The target is an archaeal PIN domain-containing protein, possibly a single domain of a larger chain. Its binding site is mostly helical, with nonpolar side chains bordered by charged ones.

Target sequence: MIVIDASSIAKYILREENWEKVRKYLLDKPYSLTLALAEVSNAIWKHYVLYKAISIEEAKLMYEALKRLEEDVITFEPLENYLWDAMNIAISWGIPIYDALYLAQAKKYGKLLTSDKEQWKIAKKLGIKVEYVE

Starting binder, an 80-residue miniprotein: KTKAELKQILYELEVAAFVLHYLSRQERRKELRVELRGAGKSEAEVEAILAIIYPDYTDAEIEAAVEAEKAKIQRDFAAD

Computed backbone of the complex, before any changes:
């Protein structure tokens, strides 16, 4: 079982460099957190509003793709289910709660997929199995 | 969902994204033409600038690019 965080979901949806490498993990029906829905939505918003790198039609399609992943591909669990464990991790290791939430979920499911270099380094330090898509 | 159903879902998402990105470039091409004409450029100047910044693609070229991308995605899924 594997957890996918927002960085890898966004990489796939926005077609960032190496986005194709995320595909194989999606085929295994990964878990994620409801937090990731907000984070990926914000990444789409940035690409339209701040970076002006996509059209409004592309932003709408990307949001629809995120909803399709939620419906059929990724199991998004309420972040609240992991808050206690995440708080313990965050305090013990001095990391932000947002990173610790995915690490707590990854402890349950056994592995994390991330495209965030700092998250990858943290997971390794904590002995959490982790895969990295740069 | 079965593995095959998941592959079909992802295939559809990926093709739609490619097609829309491709068409969005064509819309930007149309917008630039309007701007250049509004700036007083001749038709020859307009077409020369557009050929450099946003090369025009025929319907056949668009169809070929879409089919090549579909084939590439299908090959990628077969390798997995």
């Amino acid at each position: 079982m594997i957890v996918i965080d927002a960085s890898s979901i966004a990489k796939y949806i926005l077609r960032e460099e190496n986005w194709e490498k995320v595909r194989k993990y999606l085929l295994d029906k990964p878990y994620s957190l409801t937090l990731a829905l907000a984070e990926v939505s914000n990444a789409i918003w940035k690409h339209y509003v701040l970076y002006k790198a996509i059209s409004i039609e592309e932003a709408k399609l990307m949001y629809e793709a995120l909803k399709r992943l939620e419906e059929d591909v990724i199991t998004f669990e309420p972040l609240e289910n992991y808050l206690w464990d995440a708080m313990n991790i965050a305090i013990s290791w001095g990391i932000p709660i947002y990173d610790a939430l995915y690490l707590a979920q990854a402890k349950k499911y056994g592995k994390l997929l991330t495209s965030d270099k700092e998250q990858w380094k943290i997971a390794k330090k904590l002995g959490i199995k982790v895969e990295y898509v740069e | 969902k079965t593995k095959a159903e998941l592959k079909q879902i992802l295939y559809e998402l990926e093709v739609a994204a490619f097609v829309l990105h491709y068409l969005s470039r064509q819309e930007r091409r149309k917008e630039l033409r309007v701007e250049l004409r509004g700036a007083g450029k001749s038709e020859a100047e307009v077409e020369a600038i557009l050929a450099i910044i946003y090369p025009d693609y025929t319907d056949a070229e668009i169809e070929a690019a879409v089919e090549a991308e579909k084939a590439k995605i299908q090959r990628d899924f077969a390798a997995d």

Nothing here is measured: all structures and outcomes come from computational prediction.

The binder's first helix supplies most of the starting interface, laying L6, I9, L10 and L13 across a target surface that includes L26, L27, A65, R68, L69 and V73. Its third helix reaches the target's R15, R23 and L27. Each variant is made from the best design so far, called the baseline, and compared with it. All changes are in the binder.

Changing I to G at position 9, in the first helix, and D to W at position 80, the C terminus, gives a large predicted loss. Glycine gives up nearly all of isoleucine's packing against the target's R68 and D72, and the binder's K3 and L6 lose contacts too. Tryptophan gains contact with the target's K24 and L27, so glycine, which also destabilizes helices, is the likelier cause.

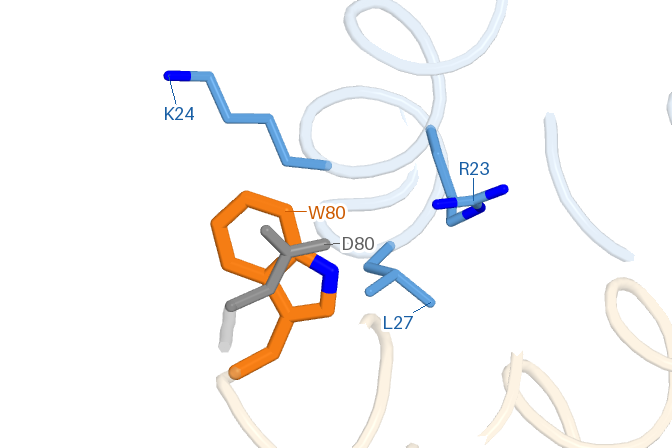
D to W at position 80 beside the target's R23, K24 and L27, with the old side chain gray, the new one orange and target residues blue. The close-ups each come from a single predicted structure, whose polar contacts are dashed; the text follows the consensus of the predictions, so the two can differ.

With K to L at position 1 and K to M at position 3, the variant scores about level with the baseline. These N-terminal residues still rest against the target's D72 and L27, respectively, but lose their salt bridges to its D72 and D28. Those ion pairs appear dispensable, as exposed ones often are.

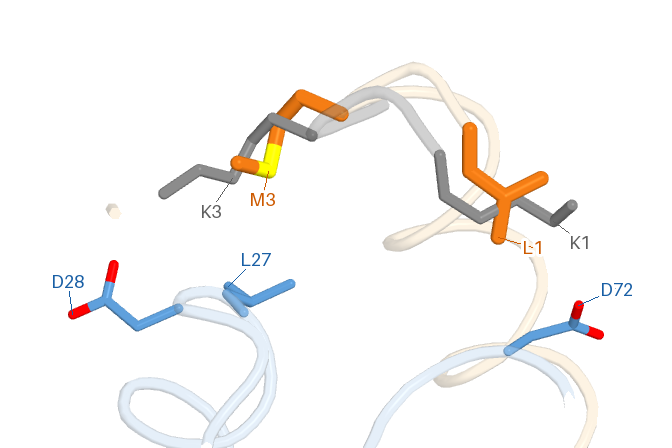
K to L at position 1 and K to M at position 3, with the target's L27, D28 and D72.

For L to V at position 10 and L to H at position 13, computed binding goes down. The shorter valine meets the target's R23 in place of L26, L27 and V73, while histidine leaves the target's R68 and L69 for Y12 and L61. The two leucines probably fill this largely nonpolar stretch better.

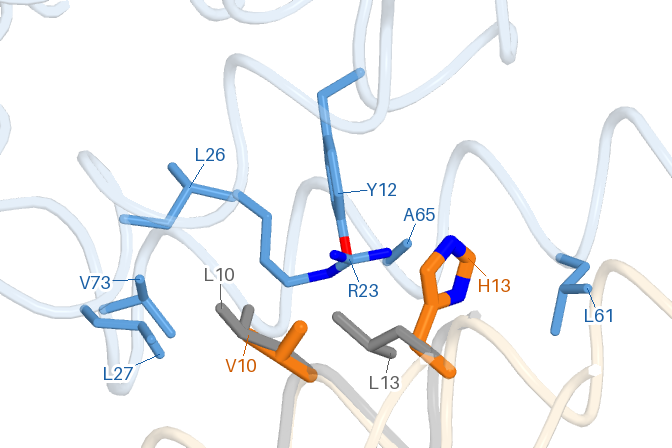
L to V at position 10 and L to H at position 13, among the target's Y12, R23, L26, L27, L61, A65 and V73.

Changing H to I at position 21 and D to W at position 76 makes the modelled interaction weaker. Isoleucine touches the target's R15, and tryptophan, on the third helix, covers the target's R23, K24 and L27. This packing apparently fails to repay the loss of a hydrogen bond to the target's E58 and a salt bridge to its R23.

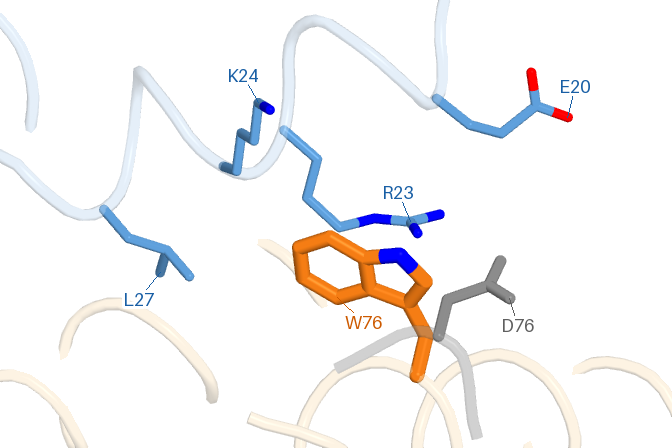
D to W at position 76, near the target's E20, R23, K24 and L27.

A variant with K to Y at position 1 and D to L at position 76 scores far below the baseline. It cannot be placed reliably on the target, so its contacts are unknown. The old residues form salt bridges with the target's D72 and R23. Since position 1 has already shed its charge without apparent cost, suspicion falls more on position 76.

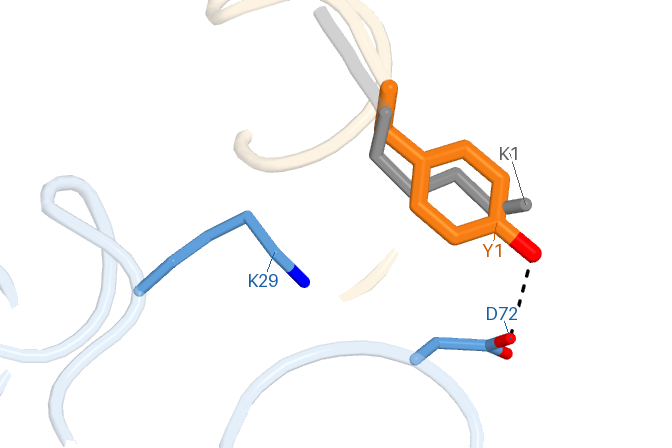
K to Y at position 1, with the target's K29 and D72.

Pairing L to E at position 13 with D to I at position 76 sends computed binding sharply down. Glutamate gains a salt bridge to the target's R68 but loses touch with its L69, and isoleucine meets the target's R23 without balancing its charge. A carboxylate on a nonpolar patch and a missing ion pair may both contribute.

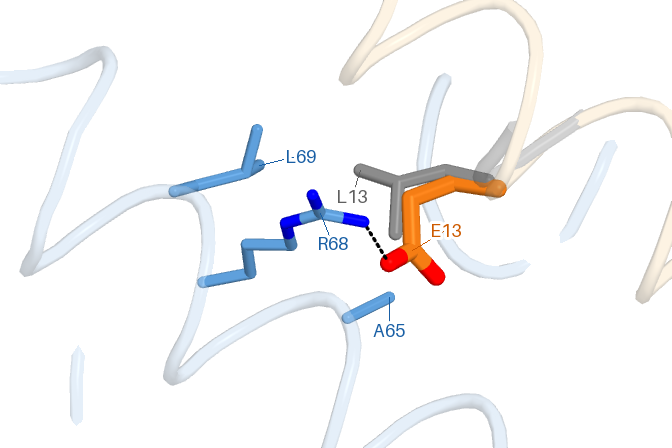
L to E at position 13, facing the target's A65, R68 and L69.

With K to H at position 1 and E to V at position 14, the modelled interaction gets much weaker. No dependable binding geometry emerges. In the baseline, the binder's E14 lies against the target's Y12 and W19, hydrogen bonds to Y12, makes a backbone hydrogen bond with R15 and pairs with R23. Valine's nonpolar side chain cannot sustain that network, a plausible source of the loss.

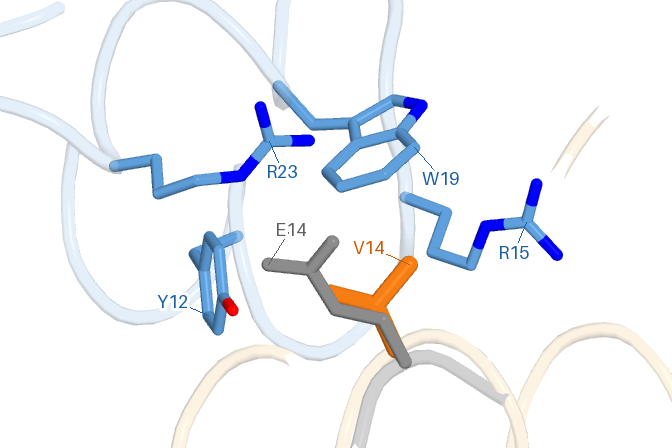
E to V at position 14, amid the target's Y12, R15, W19 and R23.

Changing I to H at position 9 and L to K at position 13 brings a large predicted loss. The binder's placement becomes uncertain. Two nonpolar side chains one helical turn apart become polar, and lysine would put a positive charge near the target's R68, so poorer packing and repulsion are both possible.

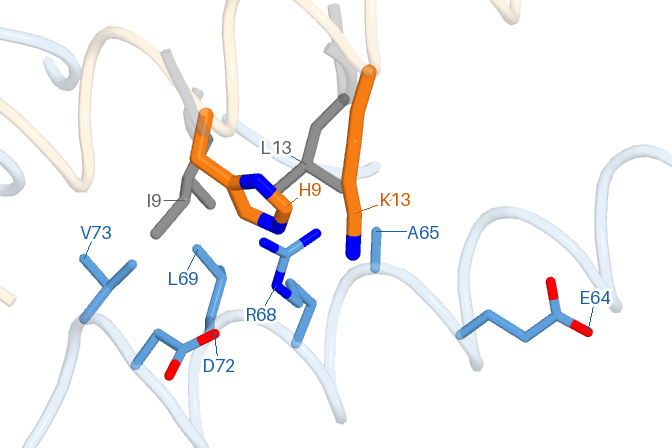
I to H at position 9 and L to K at position 13, overlaid on the baseline's pose near the target's A65, R68, L69 and D72.

The variant carrying E to L at position 14 and D to E at position 80 scores far below the baseline. Its modelled complex is too uncertain to read. The terminal change is conservative, whereas leucine removes the carboxylate that engages the target's Y12 and R23, which again points to position 14.

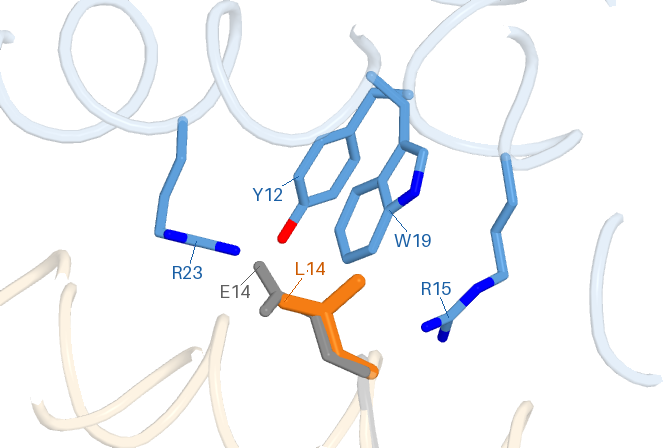
E to L at position 14, with the target's Y12, R15, W19 and R23.

For I to W at position 9 and F to W at position 77, computed binding drops steeply. The original residues fit against the target's R68 and D72, and its R23 and L27, respectively. Tryptophan may be too bulky at either place, though there is no trustworthy structure to confirm this.

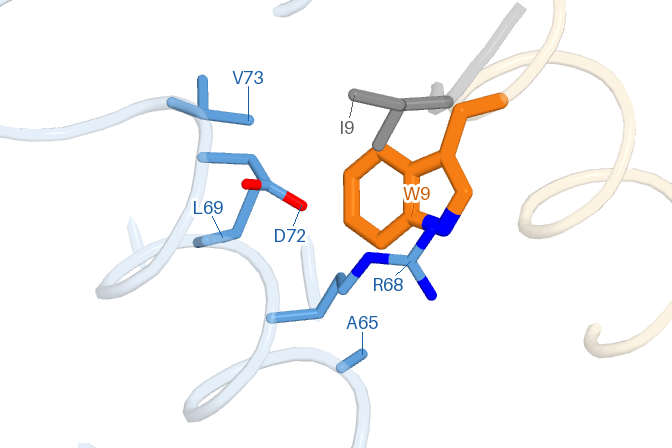
I to W at position 9, near the target's A65, R68, L69, D72 and V73.

Changing D to L at position 80 gives a predicted gain. Aspartate only grazes the target's L27, whereas leucine settles against its R23, K24 and L27. A nonpolar side chain probably suits this patch, where a leucine adjoins the hydrocarbon stems of two basic residues. Made alone, the change earns the credit, and it enters the baseline.

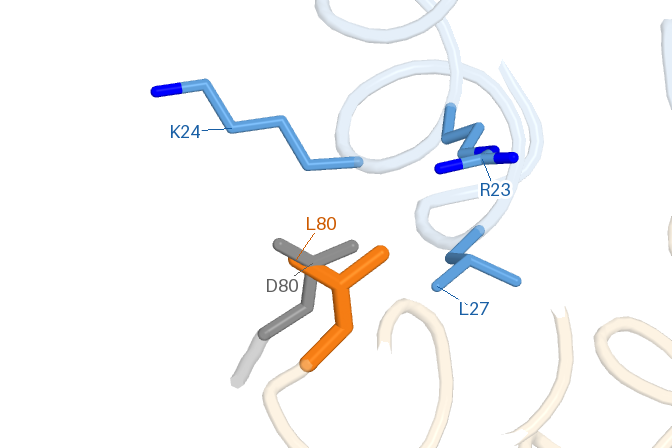
D to L at position 80, beside the target's R23, K24 and L27.

With K to L at position 7 and I to H at position 9, the modelled interaction becomes far weaker. The old side chains contact the target's L27, R68 and D72; the new ones cannot be located with confidence. Every replacement of the binder's I9 has accompanied a large loss, suggesting a close fit, although none is tested alone.

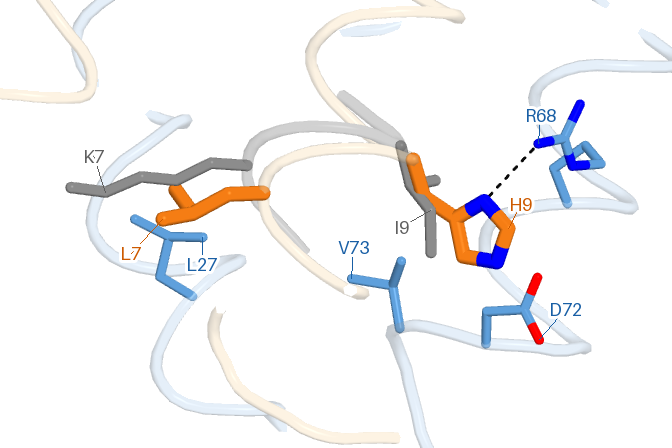
K to L at position 7 and I to H at position 9, with the target's L27, R68, D72 and V73.

A variant with L to E at position 20 and R to M at position 28, farther along the first helix, scores above the baseline. Glutamate keeps leucine's contacts with the target's E57, E58 and L61, while methionine rests on the target's S55, in a loop that arginine only brushes. That closer fit may help, but the contacts do not explain why glutamate is accepted beside two acids. Both changes are carried forward.

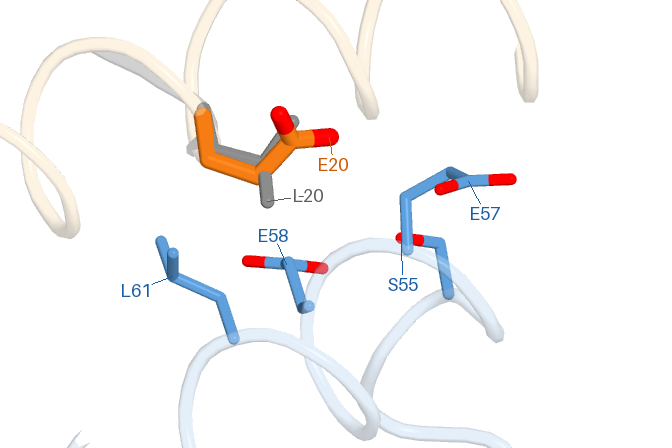
L to E at position 20, near the target's S55, E57, E58 and L61.

Changing F to S at position 18 and F to L at position 77 leaves computed binding essentially unchanged. Serine gains a hydrogen bond to the target's R15, while leucine stays on the target's R23 but no longer reaches its L27. The effects may cancel or may both be small. Neither change is kept.

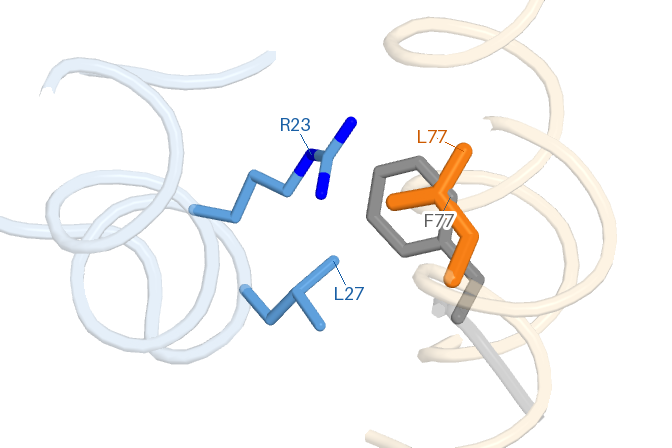
F to L at position 77, with the target's R23 and L27.

With L to Y at position 13 and R to K at position 25, there is no clear predicted gain or loss. Tyrosine leaves the target's R68 and L69, spreads over its Y12, I13, L61, M62 and A65, and hydrogen bonds to that I13's backbone. Lysine loses arginine's links to the target's A53 backbone and E58. One effect could offset the other, and the baseline stands.

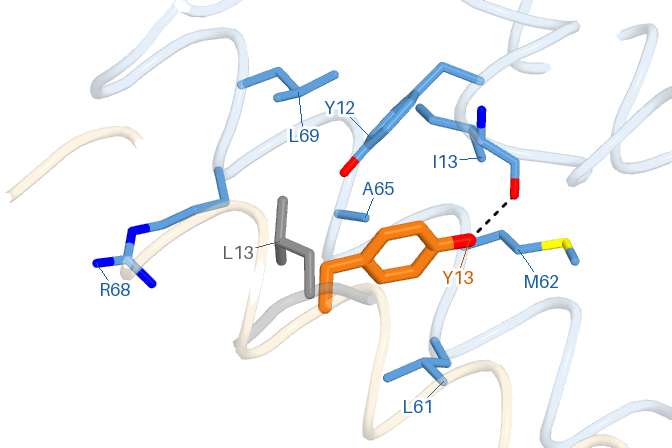
L to Y at position 13, among the target's Y12, I13, L61, M62, A65, R68 and L69.

The change of A to E at position 39 scores about the same as the baseline. Neither side chain makes lasting contact with the target from this distant part of the first helix, which probably explains the indifference. Alanine stays.

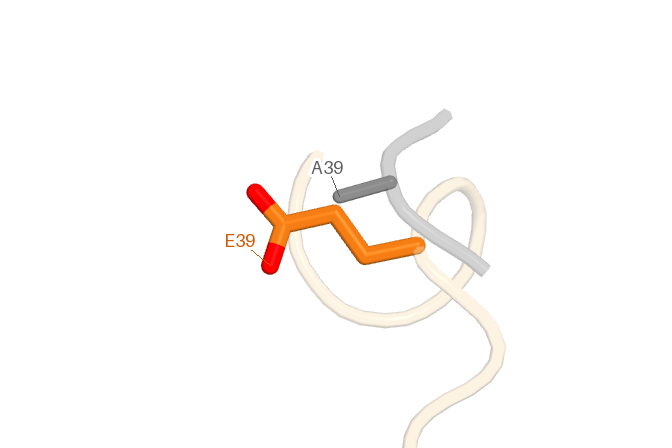
A to E at position 39, with no target residue near enough to draw.

Combining E to R at position 14 with F to Y at position 77 produces a large predicted loss. The binder finds no well-defined position. Tyrosine adds only a hydroxyl, whereas arginine reverses the charge next to the target's R15 and R23. Together with the valine and leucine variants, this suggests that position 14 needs its carboxylate.

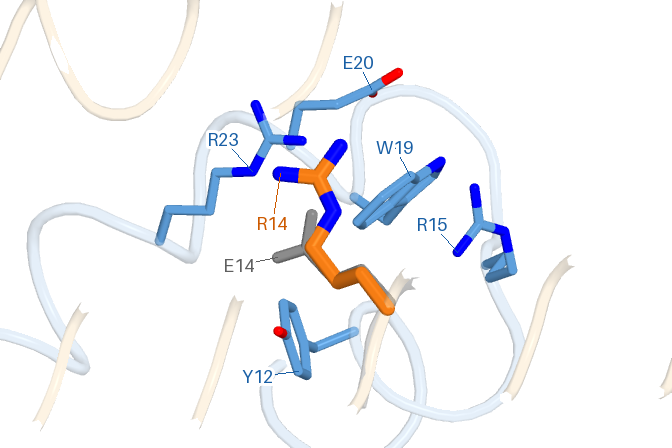
E to R at position 14, overlaid on the baseline's pose beside the target's Y12, R15, W19, E20 and R23.

For K to H at position 7 and F to K at position 18, computed binding goes down. Histidine retains little of lysine's contact with the target's L27. The new lysine sits near the target's R15, which loses its salt bridge to the binder's E69. Reduced packing and charge repulsion may share the blame.

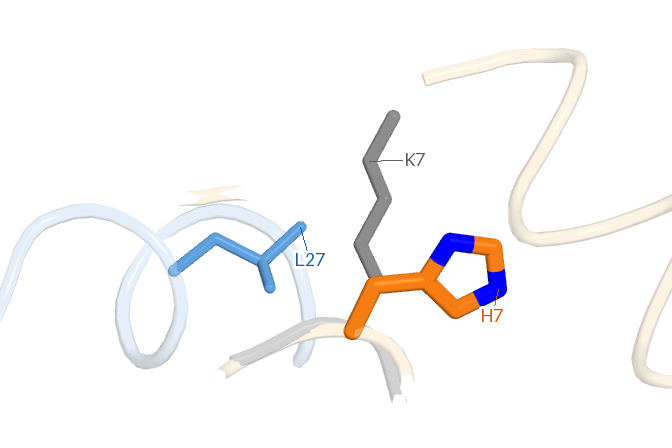
K to H at position 7, with the target's L27.

Changing H to W at position 21 and A to D at position 51 makes the modelled interaction stronger. Tryptophan, like histidine, only skims the target's E58, and position 51, in the second helix, has no stable target contact before or after. The contacts do not account for the gain. Both changes join the baseline.

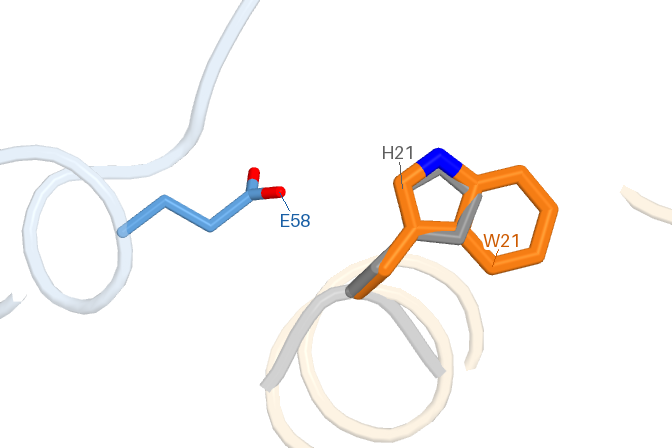
H to W at position 21, beside the target's E58.

The best design scores far above the start and has a confidently predicted interface. It carries L to E at position 20, H to W at position 21, R to M at position 28, A to D at position 51 and D to L at position 80.

Final sequence: KTKAELKQILYELEVAAFVEWYLSRQEMRKELRVELRGAGKSEAEVEAILDIIYPDYTDAEIEAAVEAEKAKIQRDFAAL

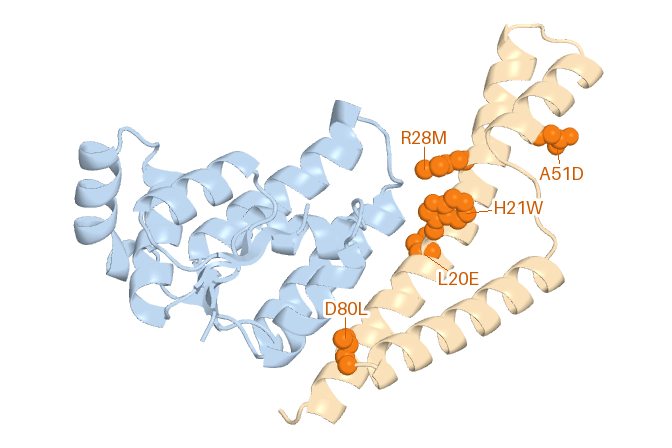
The final complex, with the target pale blue, the binder pale orange and side chains that differ from the start as orange spheres.

The predictions favor a binder whose first helix presents a nonpolar face: I9 against the target's R68 and D72, L10 against its L26 and L27, and L13 against its A65 and L69, with tyrosine a possible alternative at position 13. Beside this face they favor acids, with the binder's E14 engaging the target's Y12 and R23, and the binder's D76 also pairing with R23. Hydrophobic residues at binder positions 77 and 80 cover the target's R23, K24 and L27, and leucine at position 80 is the only gain traced to a single change. The binder's E20 with M28, and W21 with D51, are supported only as pairs.

Although the evidence comes from paired changes, the predictions argue against removing the acids at binder positions 14 and 76, placing glycine, histidine or tryptophan at position 9, shortening position 10, putting histidine or a charge at position 13, or bringing a lysine close to the target's R15.